Q: Which surface of the target does this binder cover? The target is a DNA/RNA non-specific endonuclease from Bacillus, and the binder is a 63-residue minibinder.

Target: ESGGVKGTGETSNAVDDVVKDGSHFSDEFKLKPNVKYETNGYLYQKDELGRIERAFGELTLERGERNSKHQLAAGEEDRVKAPSTQGDHGGHLIGTQFNGSPLIDNIVAMNGNVNVSAYKKLESAWTKALRREKEVFVDIRPRYSGTSIRPDSFAISYKINGIEKVKILKNVYGG

Starting binder: QETLEEKIARMLELFNEMFRLEAQLREAAGAGDEERKKQIMAQIQRVNAEYIKIFEEVTELME

In silico complex, binder last:
């Protein structure tokens, strides 16, 4: 019953080792490293430093909840603080309109301009596609430098009714 | 060497391959085919590593 050894040296168990019961959290605002988890129907992967390295799944239109405490916590000491869109927001990897988790298991420090412009434009395109009853699949990958828990860029691959696109966004103003 | 556009095209190819492999993995898991699961997971690892490598290269060119 104390049975499972997870993650070390073996990648073949990814499907069977997906945490679905919330135990991917070690604390209210902290996530376990090296876990794969499913929250609100979307799949996520964490790296060895506990940073979200992948969020993916098929989108649905369903307005979820927001949690301002978790949005403010994203990035912790690495969060860029500046006025308005010059600084970071708590950016959802899977947006609220797609029932993305309102917790830090789906939120990263995201430059405010990216959040309300480039990233939002992608989300708007996905929303429009879903309203037209097209299938939308996304695969979102934040990239990090060193030991920072703030992403420096995002690779966003997506499929709308079988048509693929990739968008690379730098996590900076104008990104 | 590869242009930025060529690197992005390769990322698209790898994304499409990952998408196909993920579907095959779900089928193998559903069938209880542990040997096939292991083979597909190894393929996903290699495709994913190449995708990430190119992503880093693209990011550096955009700096």
């Amino acid at each position: 019953e104390s049975g499972g050894v997870k993650g070390t040296g073996e990648t073949s168990n990814a499907v069977d080792d997906v945490v679905k019961d919330g135990s991917h959290f070690s604390d209210e605002f902290k996530l376990k490293p090296n876990v794969k988890y499913e929250t609100n129907g979307y799949l996520y992967q964490k790296d060895e430093l506990g940073r979200i390295e992948r969020a993916f799944g098929e989108l649905t239109l369903e307005r979820g909840e927001r949690n301002s405490k978790h949005q403010l916590a994203a990035g912790e000491e690495d969060r860029v603080k500046a006025p308005s869109t010059q600084g970071d927001h708590g950016g959802h990897l899977i947006g609220t309109q797609f029932n993305g988790s309102p917790l830090i298991d789906n939120i990263v420090a995201m430059n405010g301009n990216v959040n309300v412009s480039a990233y939002k434009k992608l989300e708007s395109a996905w929303t429009k596609a879903l309203r037209r009853e097209k299938e939308v699949f996304v695969d979102i990958r934040p990239r990090y430098s060193g030991t920072s828990i703030r992403p420096d860029s995002f690779a966003i691959s997506y499929k709308i009714n079988g048509i693929e696109k990739v968008k690379i966004l730098k996590n900076v103003y104008g990104g | 060497q590869e242009t930025l556009e060529e690197k992005i095209a390769r990322m698209l190819e790898l994304f499409n391959e990952m998408f196909r492999l993920e579907a095959q993995l779900r089928e193998a898991a559903g069938a209880g085919d542990e040997e096939r699961k292991k083979q597909i997971m190894a393929q996903i690892q290699r495709v994913n590593a190449e995708y990430i490598k190119i992503f880093e290269e693209v990011t550096e060119l955009m700096e």

A: Its two helices lie across the target's beta strands, where nonpolar Phe137, Val166 and Ile168 sit among charged Arg54, Arg141, Lys159 and Glu164. All structures and outcomes here are model predictions, untested by experiment.

Q: In the binder's first helix, Leu12 touches target Glu164, Lys165 and Val166, and Phe19 touches target Phe137 and Lys159. L12M+F19L: good idea or bad idea for binding?

A: Good idea; predicted affinity rises, and both changes carry forward. Both positions keep their partners, and Leu19 adds target Phe56. Binder Ile8 also gains target Val166, and binder Glu22 gains target Phe56. The helix may settle more snugly, though neither change can be credited alone.

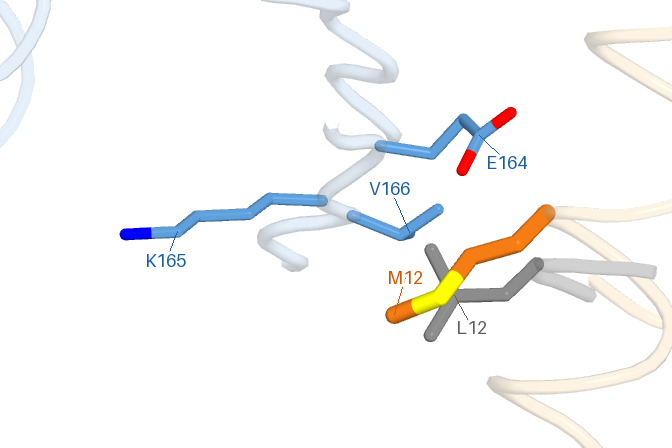
L12M beside target Glu164, Lys165 and Val166, with the old side chain gray, the new one orange and target residues blue. The close-ups each come from a single predicted structure, whose polar contacts are dashed; a bond that most other predictions lack is treated as absent in the text.

Q: Tyr51, in the binder's second helix, rests against target Arg141 and hydrogen-bonds to Ser157. Does Y51R impair binding?

A: Yes, predicted binding is badly impaired, and no reliable pose emerges. Arginine removes the ring and probably puts a positive charge against the target's own arginine.

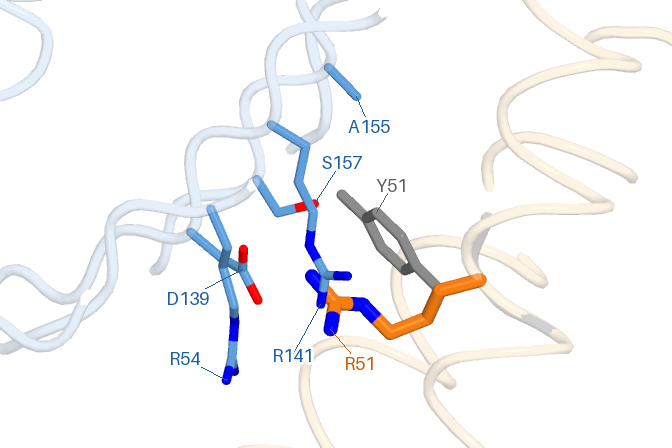
Y51R overlaid on the earlier pose, near target Arg141 and Ser157.

Q: On the same helix, Asn48 hydrogen-bonds to target Arg141. Does N48L make a better binder?

A: No, a far worse one in the model, with no clear placement. Leucine is similar in size but cannot accept that hydrogen bond, which may be the problem.

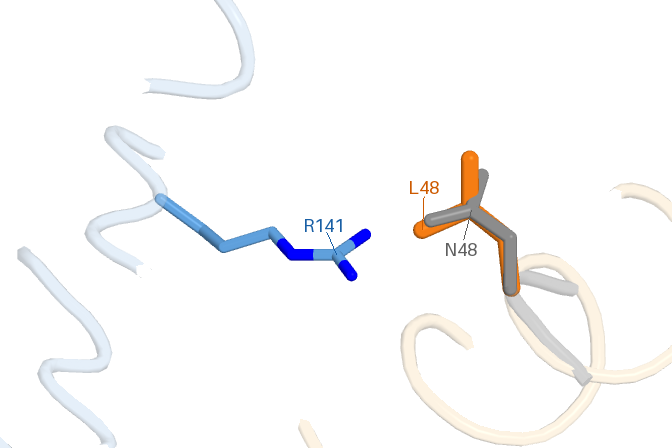
N48L overlaid on the earlier pose, near target Arg141.

Q: Phe15, in the first helix, contacts target Phe137, Val138, Asp139, Ser157, Tyr158 and Lys159. Is F15S a good idea or a bad one?

A: Bad; predicted binding drops sharply, and the docking becomes uncertain. Little serine likely leaves a hollow where the ring spans two target strands.

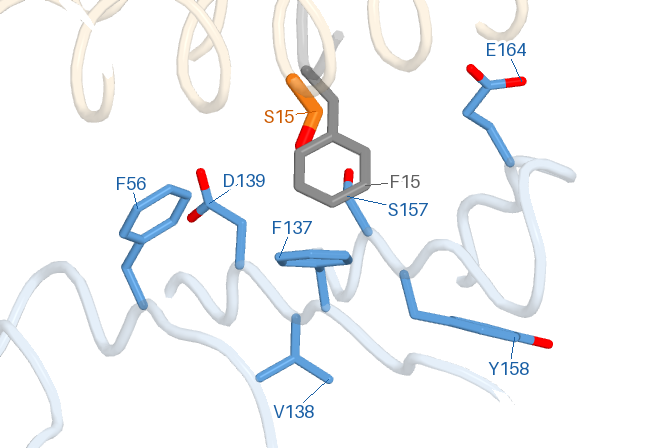
F15S overlaid on the earlier pose, near target Phe137, Asp139 and Tyr158.

Q: Does F15H, which keeps a ring against those strands, impair binding?

A: Yes, severely, by prediction, leaving no dependable pose. Histidine is smaller and more polar than phenylalanine, so the site seems to need nonpolar bulk.

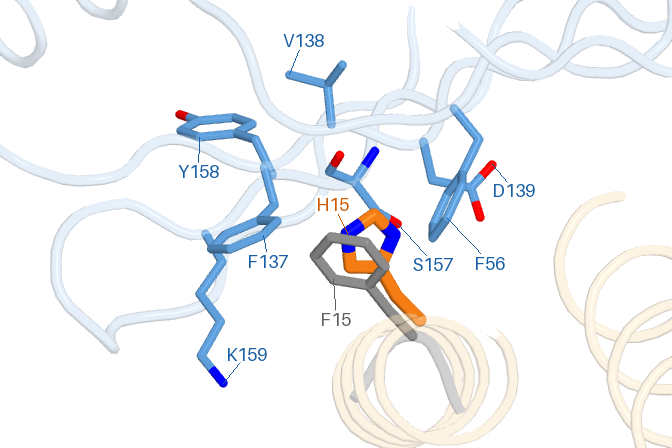
F15H overlaid on the earlier pose, near target Phe137, Ser157 and Lys159.

Q: In the best design so far, Met18 of the first helix touches target Arg54. Does M18Y improve the binder?

A: No, it is predicted to be much worse, and its contacts cannot be assigned. A rigid ring may not fit where flexible methionine does.

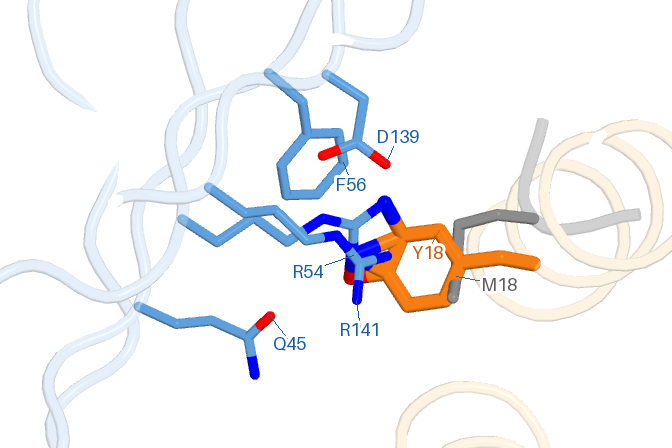
M18Y beside target Arg54, Phe56 and Arg141.

Q: In the second helix, Met41 touches target Asp16, while Asn48 bonds to target Arg141. M41Y+N48Q: good idea or bad?

A: Bad; modelled binding falls steeply, with no settled arrangement. Glutamine's extra length could misplace the hydrogen bond, or tyrosine could crowd the target loop; the effects cannot be separated.

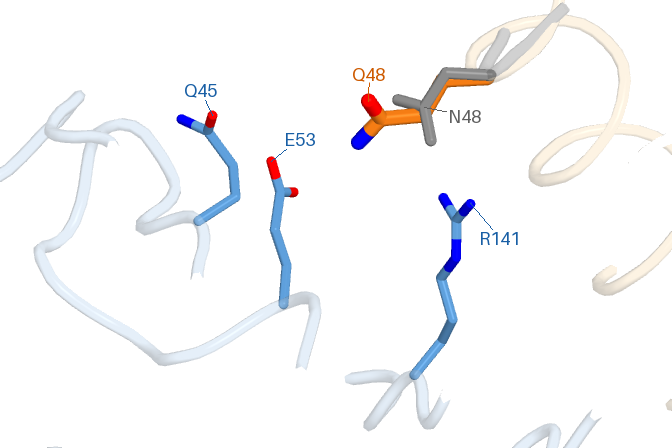
N48Q overlaid on the earlier pose, near target Gln45, Glu53 and Arg141.

Q: Does Y51E, replacing the binder tyrosine that meets target Arg141 and Ser157, impair binding?

A: Yes, the expected loss is large, and the pose is unreliable. Glutamate could in principle pair with arginine, but both charges fare poorly here, suggesting that tyrosine's ring and hydroxyl are what count.

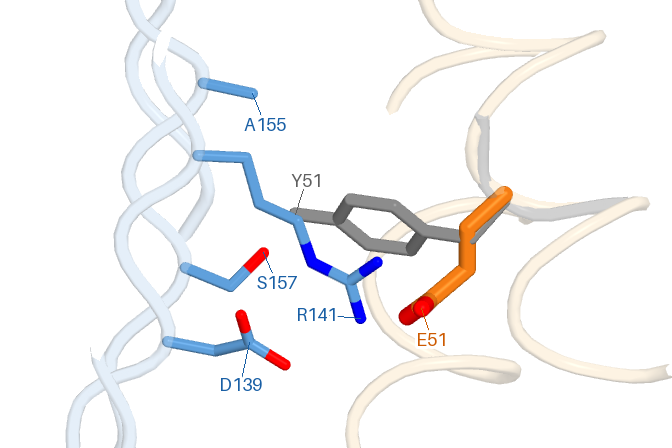
Y51E overlaid on the earlier pose, near target Asp139, Arg141 and Ser157.

Q: Met11, in the first helix, lies against target Val166 and Ile168. Does M11F make a better binder?

A: No, a far worse one as computed, with no convincing fit. Phenylalanine is nonpolar too, so its wider, stiffer shape is the likelier difficulty.

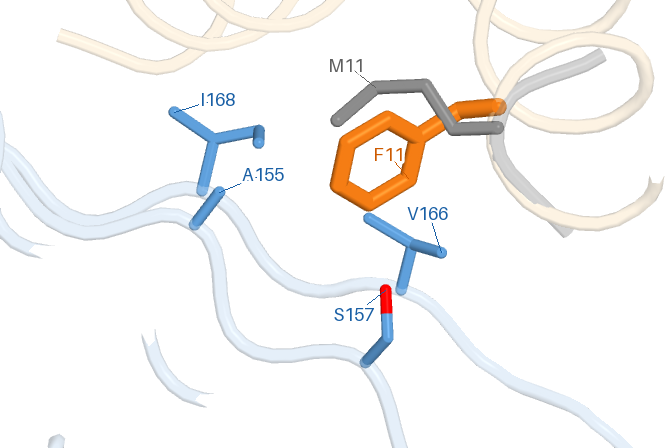
M11F overlaid on the earlier pose, near target Val166 and Ile168.

Q: Further along that helix, Asn16 hydrogen-bonds to target Lys159 and Glu164. Is N16Y a good idea or a bad one?

A: Bad; predicted affinity plunges, and the binder's position is unclear. A compact amide can both accept from lysine and donate to glutamate, a geometry tyrosine probably cannot reproduce.

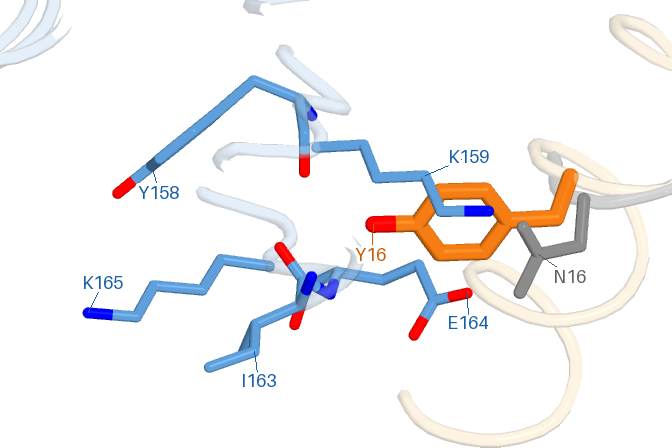
N16Y overlaid on the earlier pose, near target Lys159 and Glu164.

Q: In the second helix, Lys37 has no lasting target contact, whereas Asn48 has its bond to target Arg141. Does K37V+N48T impair binding?

A: Yes, heavily in the prediction, which yields no trustworthy complex. Every replacement of binder Asn48 so far accompanies a loss, making threonine the suspect, but valine's effect is not isolated.

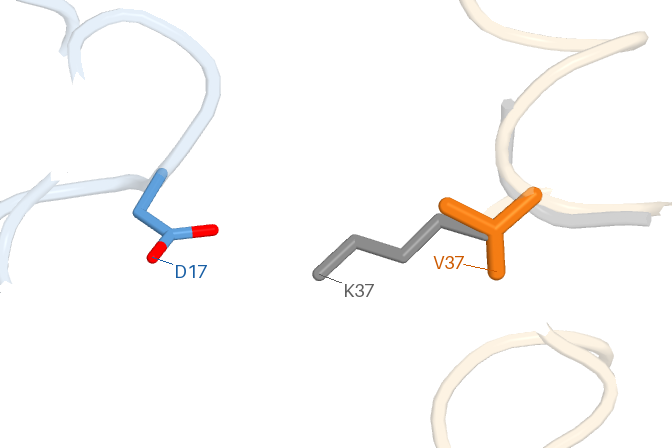
K37V overlaid on the earlier pose, near target Asp17.

Q: Binder Met12 lies along target Glu164, Lys165 and Val166. Does M12W make a better binder?

A: No, a much weaker one is predicted, without a definite pose. Leucine and methionine both fit here, so tryptophan is plausibly too bulky.

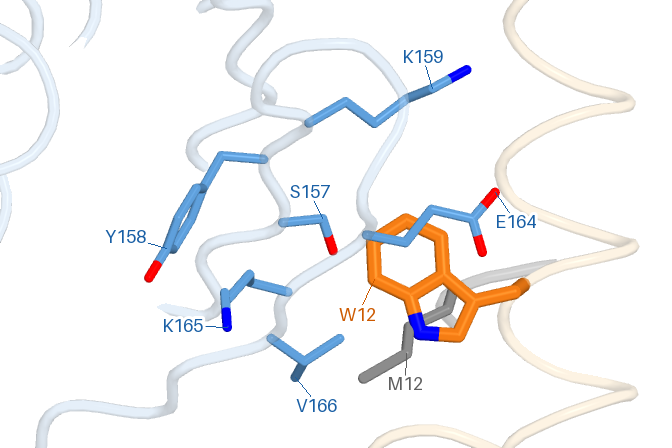
M12W beside target Glu164, Lys165 and Val166.

Q: What about M18L, at the binder methionine touching target Arg54: good idea or bad?

A: Bad; computed binding drops a long way, and the interface is unresolved. With both leucine and tyrosine disfavored, methionine's slender, unbranched chain appears to matter, though its contact alone does not explain so large a loss.

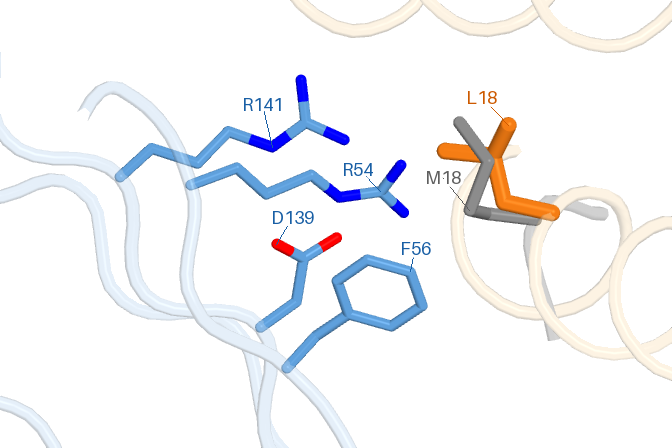
M18L beside target Arg54, Phe56 and Arg141.

Q: Ile8, early in the first helix, touches target Val166. Does I8Y impair binding?

A: No, it improves predicted binding and joins L12M+F19L in the best design so far. Tyr8 leans on target Ile168 instead, its longer side chain perhaps covering that nonpolar patch better.

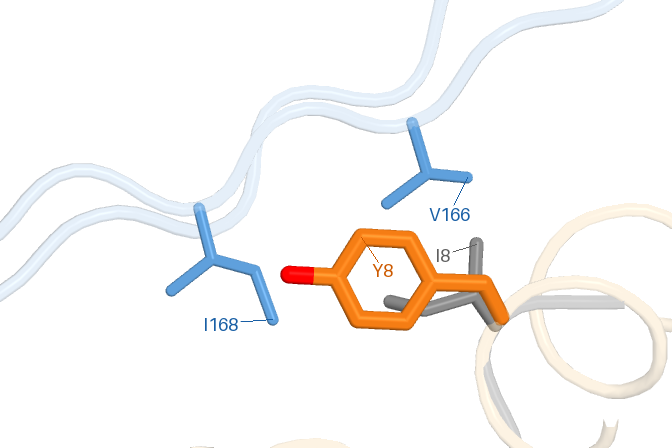
I8Y beside target Val166 and Ile168.

Q: Binder Lys37 still has no steady partner on the target. Does K37A make a better binder?

A: Yes, the model says it does, and the change is kept. Ala37 nestles against target Val15. A small, helix-friendly side chain may let that loop approach more closely.

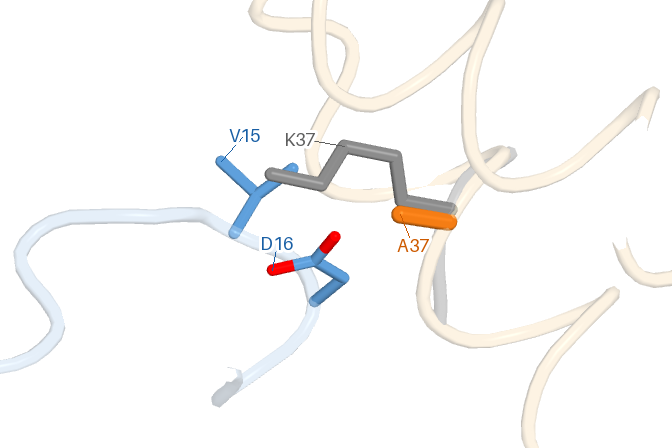
K37A beside target Val15 and Asp16.

Q: Binder Phe15 still spans the target strands bearing Phe137, Asp139 and Lys159. F15D: good idea or bad?

A: Bad; predicted binding is far weaker, with no credible docking. Like serine and histidine, aspartate gives up nonpolar surface, and it may also repel target Asp139.

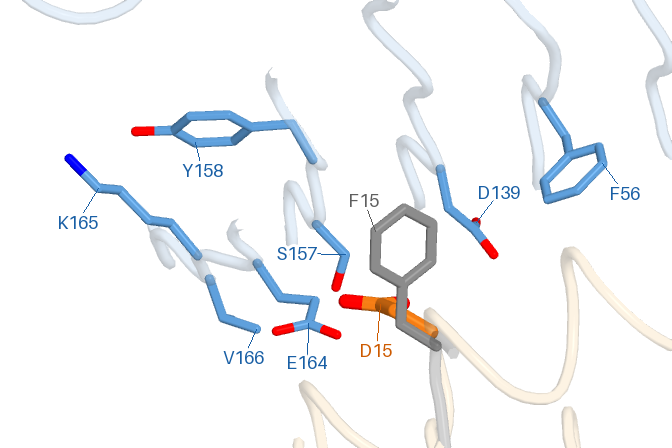
F15D overlaid on the earlier pose, near target Asp139, Ser157 and Glu164.

Q: Which design comes out best overall?

A: The one carrying I8Y+L12M+F19L+K37A. It is predicted to bind far better than the starting design, through a confidently modelled interface in which binder Tyr8 touches both target Val166 and Ile168.

Its sequence: QETLEEKYARMMELFNEMLRLEAQLREAAGAGDEERAKQIMAQIQRVNAEYIKIFEEVTELME

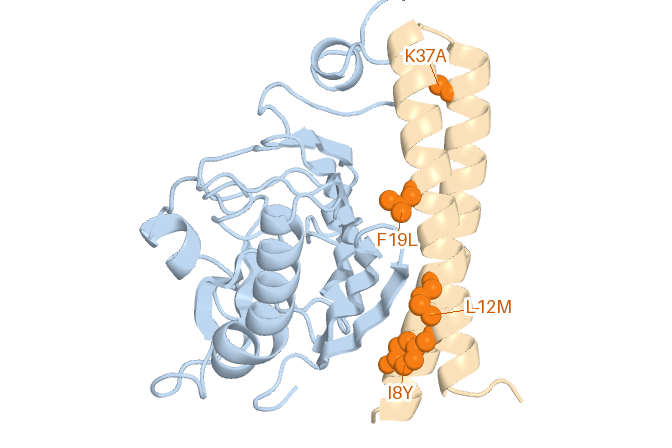
The whole final complex, with the target pale blue, the binder pale orange and the changed side chains as orange spheres.

Q: What does this target want from a binder?

A: The predictions favor nonpolar cover over the strands, supported by well-placed hydrogen bonds. On the binder, that means phenylalanine at 15, tyrosine at 51 against target Arg141 and Ser157, and flexible methionines at 11 and 18. Short asparagines suit positions 16 and 48, the first bridging target Lys159 and Glu164, the second meeting target Arg141. Binder Phe55 also packs broadly, and binder Glu22 and Glu56 form salt bridges with target Arg54 and Arg143 respectively, though no design varies them.

The predicted gains come from tyrosine at 8, alanine at 37, and methionine at 12 together with leucine at 19. The predictions argue against polar residues at 15, either charge at 51, large rings at 11, 12, 16 or 18, leucine at 18, and giving up the asparagine at 48.